Student: The target is a DUF1249 domain-containing protein from Pseudomonadota: MMQTLRQGRMPRNSLVAPLPNSFSGLMEMYEGNYIRLRKLLGDKDSMPAVAVSRVDHGMDLYLQVLEQTKYTATIALTYYFSDAEEGFLAYPNLKLRIYYDALQAEVMSQAYKRRDPNFHAFNHKVDPTLLKRWRMNRFLYKWLSYCDRQGHSFQVGATSGQNQLITKNVEIPLQDKASSSTIIE

The starting nanobody, numbered sequentially along its chain, is: QVQLQESGGGLVQAGGSLRLSCAASGSIVIFFFTGWYRQAPGKEREFVATITSNGSTNYADSVKGRFTISRDNAKNTVYLQMNSLKPEDTAVYYCAVSFLFEVDSEEDYDYWGQGTQVTVSS

Computed backbone of the complex, before any changes:
Amino acid sequence: MMQTLRQGRMPRNSLVAPLPNSFSGLMEMYEGNYIRLRKLLGDKDSMPAVAVSRVDHGMDLYLQVLEQTKYTATIALTYYFSDAEEGFLAYPNLKLRIYYDALQAEVMSQAYKRRDPNFHAFNHKVDPTLLKRWRMNRFLYKWLSYCDRQGHSFQVGATSGQNQLITKNVEIPLQDKASSSTIIE
Amino acid sequence: QVQLQESGGGLVQAGGSLRLSCAASGSIVIFFFTGWYRQAPGKEREFVATITSNGSTNYADSVKGRFTISRDNAKNTVYLQMNSLKPEDTAVYYCAVSFLFEVDSEEDYDYWGQGTQVTVSS
Repeated sequence: MMQTLRQGRMPRNSLVAPLPNSFSGLMEMYEGNYIRLRKLLGDKDSMPAVAVSRVDHGMDLYLQVLEQTKYTATIALTYYFSDAEEGFLAYPNLKLRIYYDALQAEVMSQAYKRRDPNFHAFNHKVDPTLLKRWRMNRFLYKWLSYCDRQGHSFQVGATSGQNQLITKNVEIPLQDKASSSTIIE
Repeated sequence: QVQLQESGGGLVQAGGSLRLSCAASGSIVIFFFTGWYRQAPGKEREFVATITSNGSTNYADSVKGRFTISRDNAKNTVYLQMNSLKPEDTAVYYCAVSFLFEVDSEEDYDYWGQGTQVTVSS
């Protein structure tokens, strides 16, 4: 009678899901996001400092490594959408921190844009800061899953034909035209 | 506070047309996935159409060829053009929006409108 609810793969905790806004639920999001980011980015020692992943029938995904140490990395990840007149909108434009020792990743911030912060609000009696963190990291979790389904990857040496990885002469349209990146082959 | 406002509902004869609008108001809001759903009295809410920010659309089989979902990013508004209306299209129509780029279930929508009544008389 009870069969797999999804074609293919049962969720790891099909009987018990992490509670929203709980500390343990947040830690599970950090761990899940680490796994997904490591798959997207590849080996930490060969991450491109600036790159674009391009897929058929999808949006270009932009990566910038802002800081990397032996134990951590800070990256920016976003799409860019053209404005009809002059410019680009970066969205979701997330700054992410990766903790290699803890096997966790989290959303540190989202760069300013015209967003309604109330989309994070619940009618629950829980810590609003914890709730905001959980919602942003759940967004990241779903977004990274979407990127994976679209075929995005920043692994150096990916086969041509699934995505095109561009690591040289990348220009970041909305971050800063004076950045260290340029489009030169 | 984001508020979604549906408009364009009403009473129409079978074979007629209506255009529903879903507009977001409030603080700065950018939505990347929008859906239309409908619920007839005594029935479950059902999927009608979806549109992504890049213009990809999906339709329920019952409305394909008759309904068109479209998006005006400058006005932050999504439209549902309903042509060749039938009495079975009578329902309350709801728009829903998400910050996600793809929505797999109704629980992933961030905001729902209050609904607008569409009544198709024979």

Tutor: All structures and binding effects here are computed, not measured.

Student: The first design makes p.Ile30Val, p.Ser53Trp and p.Phe99Arg in the binder. Ile30 grazes target Leu89, Ser53 has no steady contact, and Phe99 rests on target Phe119 while its backbone hydrogen-bonds to target Tyr91. What happens?

Tutor: Computed binding goes up, and this becomes the working design. In a shifted pose, Trp53 in CDR2 lies against target Met59 and Phe81, Arg99 keeps the backbone bond, and Val30 has no steady partner. The large indole plausibly covers nonpolar surface that serine cannot, though the three changes share the credit.

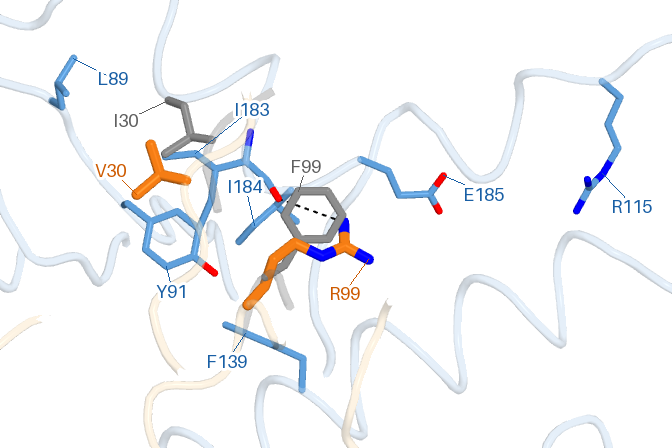
Binder changes p.Phe99Arg and p.Ile30Val near target Leu89 and Tyr91, with old side chains gray, new ones orange and target residues blue. Only one of the repeated predictions is pictured each time, with dashes for its possible hydrogen bonds; the text goes by what most predictions agree on, which may be fewer bonds.

Student: What about p.Val29Pro, p.Trp53Lys and p.Phe101Pro? Val29 makes no steady contact, Trp53 meets target Met59 and Phe81, and Phe101 in CDR3 sits among target Met59, Tyr79, Tyr91, Pro92, Trp143 and Tyr146.

Tutor: That scores far below the working design, and no reliable pose emerges. Removing two aromatic side chains probably strips away hydrophobic packing, and the prolines may also distort their loops.

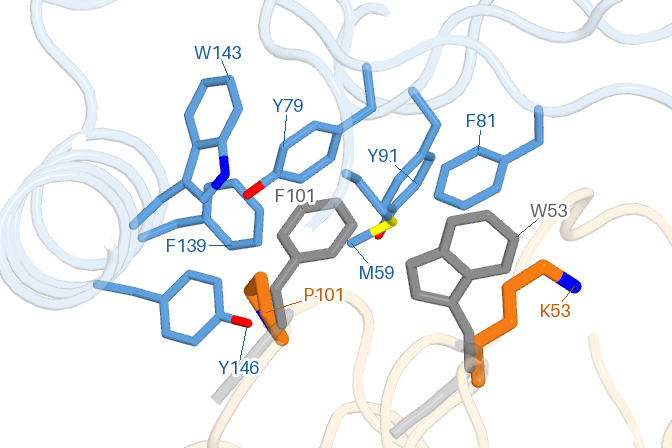
Changes p.Phe101Pro and p.Trp53Lys, with target Met59, Phe81, Trp143 and Tyr146.

Student: And p.Val29Phe with p.Asn54Thr? Val29 in CDR1 lacks a partner, and Asn54 only brushes target His57.

Tutor: Predicted affinity is higher, so both are carried forward. Phe29 has no steady contact either, and Thr54 just reaches target Met59. The pose shifts, bringing binder Arg99 against target Ile183, so the benefit may be indirect.

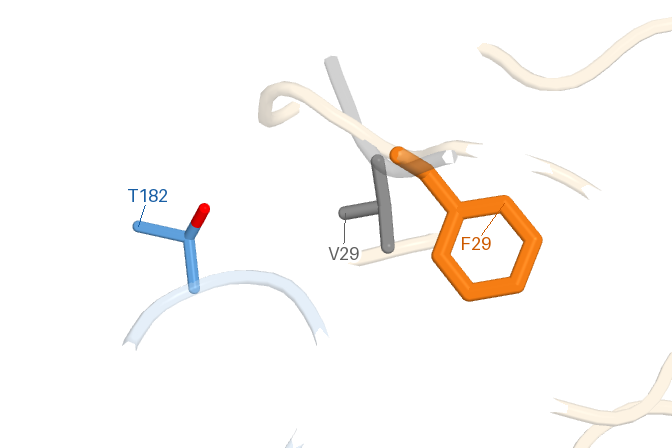
Change p.Val29Phe, with target Thr182.

Student: Next come p.Phe32Met, p.Phe33Ile and p.Thr52Ser. Of these residues, only Phe32 touches the target, at Phe81 and Tyr91.

Tutor: Computed binding is essentially unchanged, and the working design stays. Met32 reaches the same two rings, although binder Phe101 loses target Met59 as the pose moves. Flexible, nonpolar methionine seems a passable substitute in this combination.

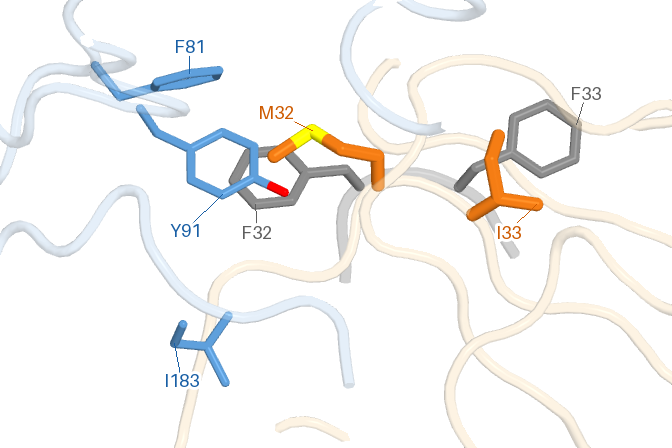
Changes p.Phe32Met and p.Phe33Ile, with target Phe81 and Tyr91.

Student: How do p.Tyr59Thr, p.Arg99Leu and p.Leu100Thr fare? Binder Tyr59 has no steady contact. Arg99 bonds to target Tyr91, and also leans on target Ile183 and hydrogen-bonds to its backbone. Leu100 lies against target Phe139 and Lys142.

Tutor: They are predicted to destabilize the complex and are dropped. Leu99 keeps the backbone bond but loses target Ile183, while Thr100 retains only target Phe139. A shorter, more polar threonine probably covers that patch less well, but its effect is mixed with the others.

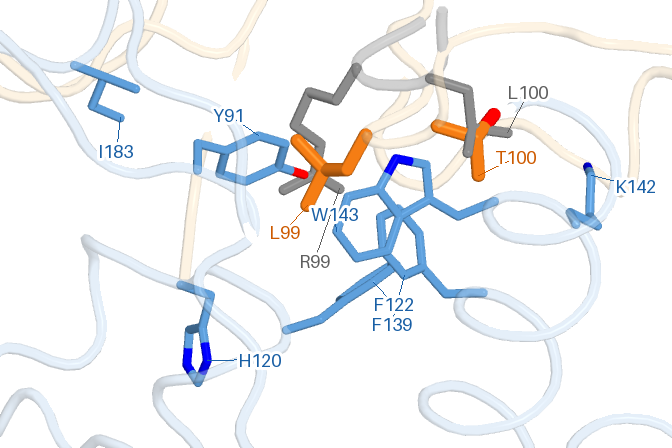
Changes p.Arg99Leu and p.Leu100Thr, with target Tyr91, Phe139, Lys142 and Ile183.

Student: Consider p.Ile28Thr, p.Arg99Phe and p.Phe101Pro. Ile28 has no steady partner, Arg99 holds target Tyr91 and Ile183, and Phe101 occupies the target's aromatic cluster.

Tutor: The result is a large predicted loss, with no dependable pose. Phe99 is compatible with a bound pose in the starting design, so suspicion falls on Pro101, which cannot fill the space of a phenyl ring and restricts the backbone.

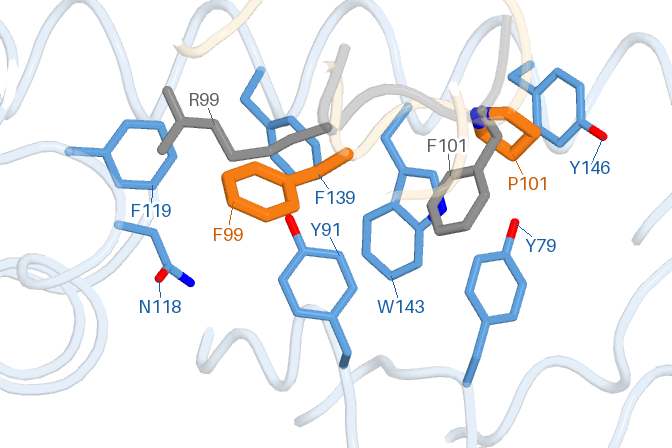
Changes p.Phe101Pro and p.Arg99Phe, with target Tyr91, Phe119, Trp143 and Tyr146.

Student: What of p.Thr34Met and p.Thr52Ser? Neither threonine steadily touches the target.

Tutor: Computed binding goes down, so the pair is set aside. Neither new residue makes steady contact, but the pose shifts. Binder Val30 gains target Phe81 and Tyr91, binder Phe32 trades target Tyr91 for Met59, and binder Arg99 loses target Ile183. The changes may reposition the loops from within.

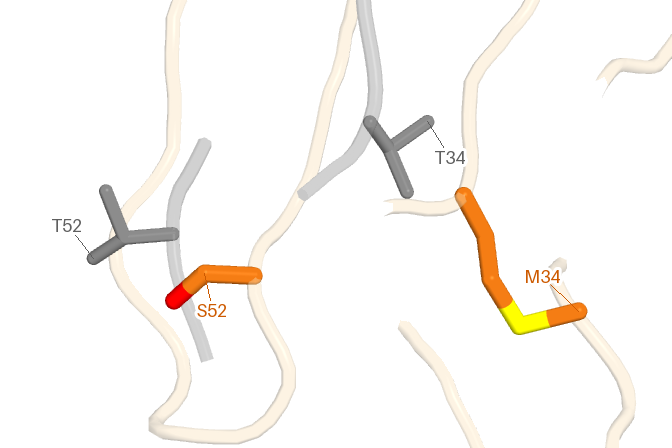
Changes p.Thr34Met and p.Thr52Ser, with no target residue close enough to draw.

Student: Now take p.Arg99Thr and p.Asp104Trp. Arg99 engages target Tyr91 and Ile183, and Asp104 forms a salt bridge with target Lys142.

Tutor: Predicted affinity is much lower. Thr99 keeps only the backbone bond, and Trp104 settles against target Met10, Asn13 and Arg149 in a shifted pose. That new packing apparently fails to repay the lost salt bridge and Ile183 contacts.

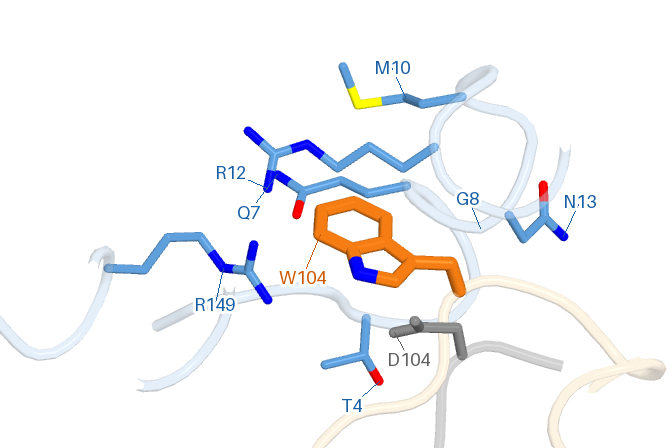
Change p.Asp104Trp, with target Met10, Asn13 and Arg149.

Student: What do p.Phe32Tyr and p.Phe101Trp do? Phe32 contacts target Phe81 and Tyr91, and Phe101 sits in the cluster around target Trp143.

Tutor: This design scores far below the working one and cannot be placed with confidence. Both residues stay aromatic, so a ring alone is not enough. Tryptophan may be too bulky for the cluster, or tyrosine's hydroxyl may be costly to bury.

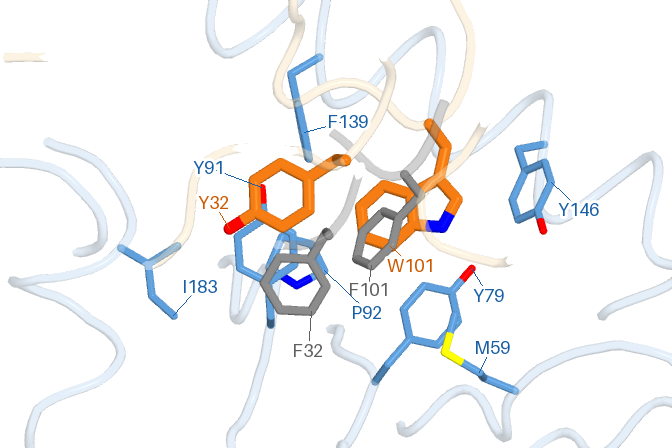
Changes p.Phe101Trp and p.Phe32Tyr, with target Tyr79, Tyr91, Pro92 and Tyr146.

Student: Suppose p.Phe33Ile, p.Thr34Met and p.Thr52Ser come together. None of the old residues has a steady target contact.

Tutor: They are predicted to stabilize the complex, and all three join the working design. The pose shifts, but the new residues make no steady contacts that would explain the gain. Since p.Thr34Met with p.Thr52Ser gives a predicted loss, p.Phe33Ile makes the difference in this background, perhaps by altering how CDR1 sits.

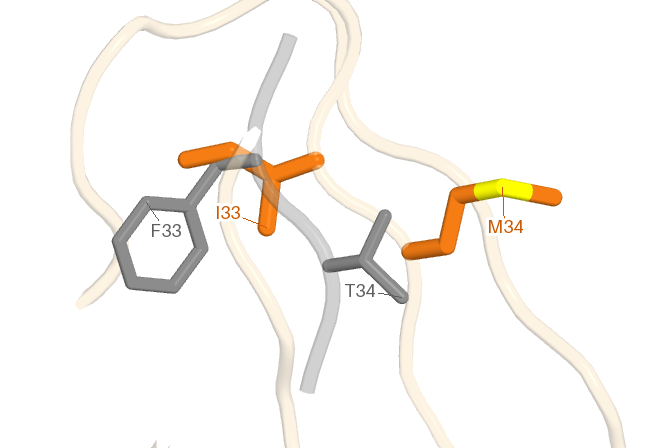
Changes p.Phe33Ile and p.Thr34Met, with no target residue near enough to show.

Student: How about p.Phe31Leu, p.Phe32His and p.Ser105Thr? Phe31 now lies against target Phe81, Leu89 and Tyr91, Phe32 meets target Tyr91, and Ser105 grazes target Arg138.

Tutor: That is a predicted loss. Leu31 gives up target Leu89, His32 hardly reaches target Tyr91, and Thr105 keeps the same glancing contact. Smaller or more polar side chains in CDR1 likely cover this hydrophobic patch less fully.

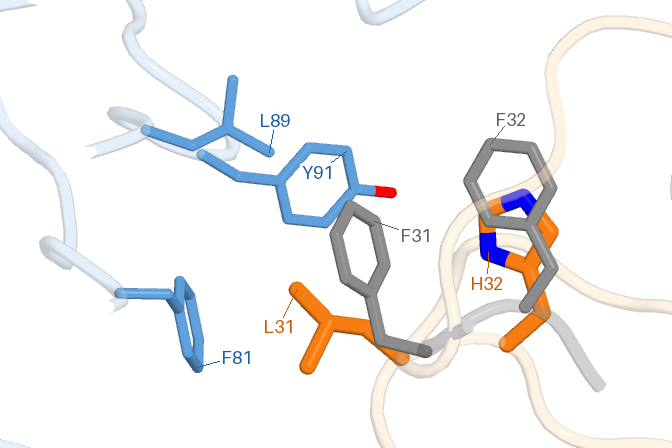
Changes p.Phe31Leu and p.Phe32His, with target Phe81, Leu89 and Tyr91.

Student: And p.Glu102Trp, p.Ser105Gln and p.Asp108Tyr? Glu102 rests on target Tyr146 and pairs with target Arg149, Ser105 brushes target Arg138, and Asp108 forms salt bridges with target Arg138 and Lys142.

Tutor: Computed binding goes down sharply, leaving no trustworthy pose. This helical face of the target is positively charged, and swapping two carboxylates for bulky neutral rings probably removes much of the attraction.

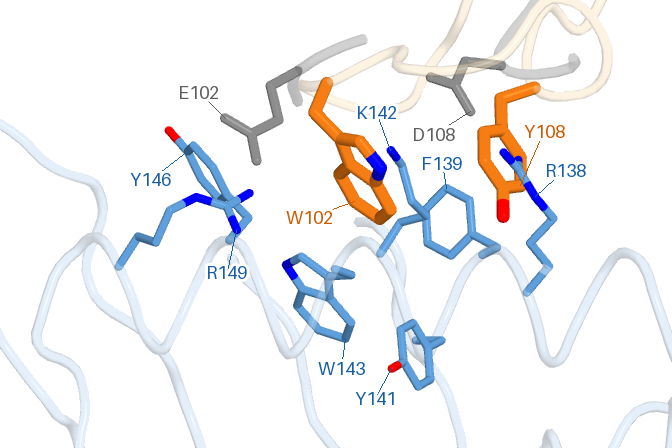
Changes p.Glu102Trp and p.Asp108Tyr laid onto the earlier design's pose, with target Arg138, Lys142, Tyr146 and Arg149.

Student: What follows from p.Phe29Val and p.Trp53Ser, which restore starting residues? Phe29 currently touches target Leu89, and Trp53 target Met59.

Tutor: Predicted affinity is lower, and the binder adopts a different pose. Val29 has no steady partner, while Ser53 hydrogen-bonds to target Gln3. Those polar bonds seem a poor exchange for two hydrophobic contacts, and both rings stay in the working design.

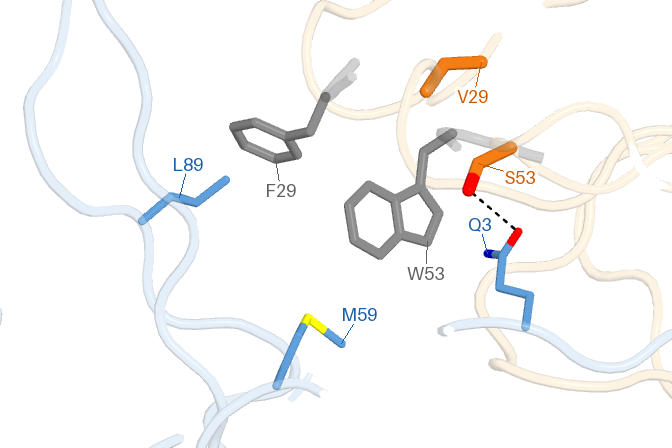
Changes p.Trp53Ser and p.Phe29Val, with target Gln3, Met59 and Leu89.

Student: Another design has p.Phe32Leu, p.Arg99Trp and p.Phe101Trp. Phe32 leans on target Tyr91, Arg99 makes its backbone bond there, and Phe101 occupies the aromatic cluster. How does it do?

Tutor: It scores far below the working design, without a credible pose. Both designs containing Trp101 end this way, which suggests crowding, although neither tests that change alone.

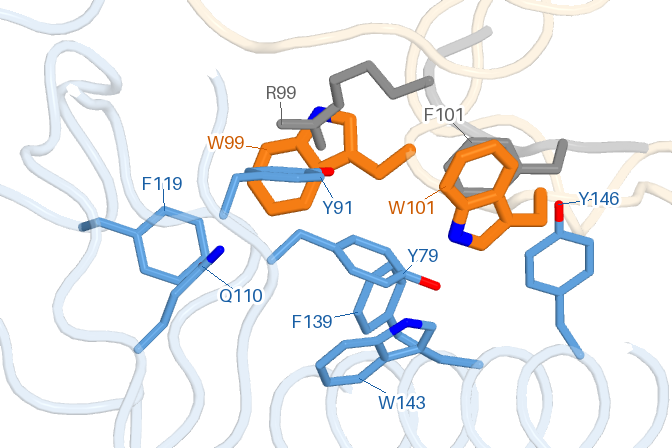
Changes p.Phe101Trp and p.Arg99Trp, with target Tyr79, Tyr91, Trp143 and Tyr146.

Student: What about p.Phe29Trp, p.Glu102Thr and p.Glu107Asp? Phe29 contacts target Leu89, Glu102 engages target Tyr146 and Arg149, and Glu107 forms a salt bridge with target Arg138.

Tutor: They bring a large predicted loss. With the pose shifted, Trp29 merely skims target Tyr91, Thr102 keeps target Tyr146 but loses the salt bridge, and Asp107 scarcely reaches target Arg138. Threonine lacks the charge and aspartate is shorter than glutamate, so both charge and reach may matter, alongside the lost Leu89 contact.

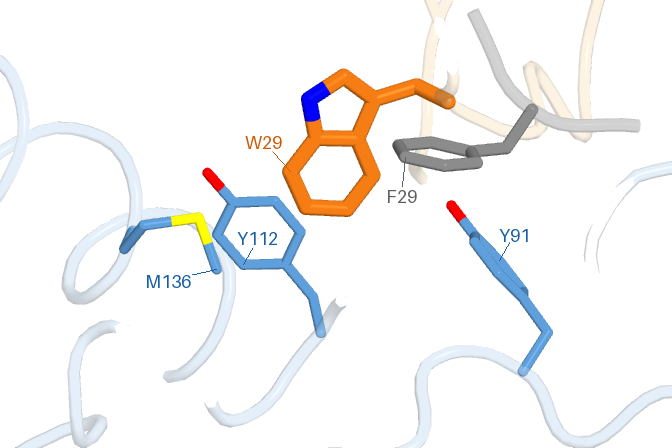
Change p.Phe29Trp, with the old binder laid onto the new pose, near target Tyr91, Tyr112 and Met136.

Student: Which design is best overall?

Tutor: The one carrying p.Val29Phe, p.Ile30Val, p.Phe33Ile, p.Thr34Met, p.Thr52Ser, p.Ser53Trp, p.Asn54Thr and p.Phe99Arg. It scores far above the start, and its interface is predicted with confidence: QVQLQESGGGLVQAGGSLRLSCAASGSIFVFFIMGWYRQAPGKEREFVATISWTGSTNYADSVKGRFTISRDNAKNTVYLQMNSLKPEDTAVYYCAVSRLFEVDSEEDYDYWGQGTQVTVSS

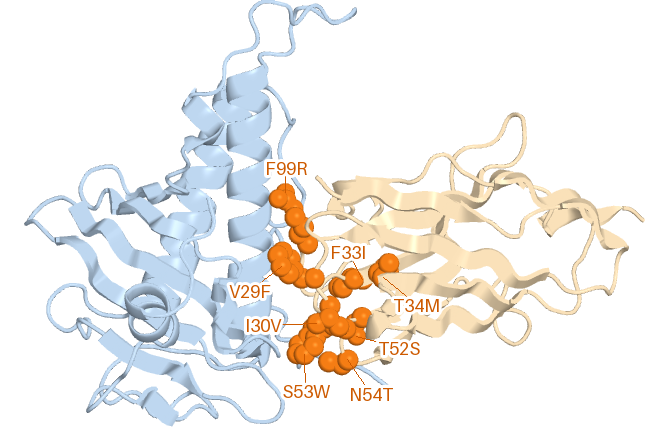
The whole final complex, with the target pale blue, the binder pale orange and side chains that differ from the start as orange spheres.

Student: So what does this target want from a binder?

Tutor: The predictions favor a hydrophobic center bordered by acidic residues. Binder Phe101 fits among target Met59, Tyr79, Tyr91, Pro92, Trp143 and Tyr146, with binder Leu100 against target Phe139 and Lys142. The binder's Phe29, Phe31 and Phe32 together cover target Phe81, Leu89 and Tyr91, and its Trp53 covers target Met59. Binder Arg99 adds a backbone bond to target Tyr91, which several other residues can also make.

Along the target's basic helix, they favor binder Glu102 opposite Arg149, Asp104 opposite Lys142, Glu107 opposite Arg138, and Asp108 bridging Arg138 and Lys142.

They disfavor designs that put proline or tryptophan at binder position 101, remove those acids, or trade several contacting rings for smaller or polar side chains, though all that evidence comes from combined changes. Binder positions 33, 34 and 52 are best judged as a set, and there the predictions favor isoleucine, methionine and serine together.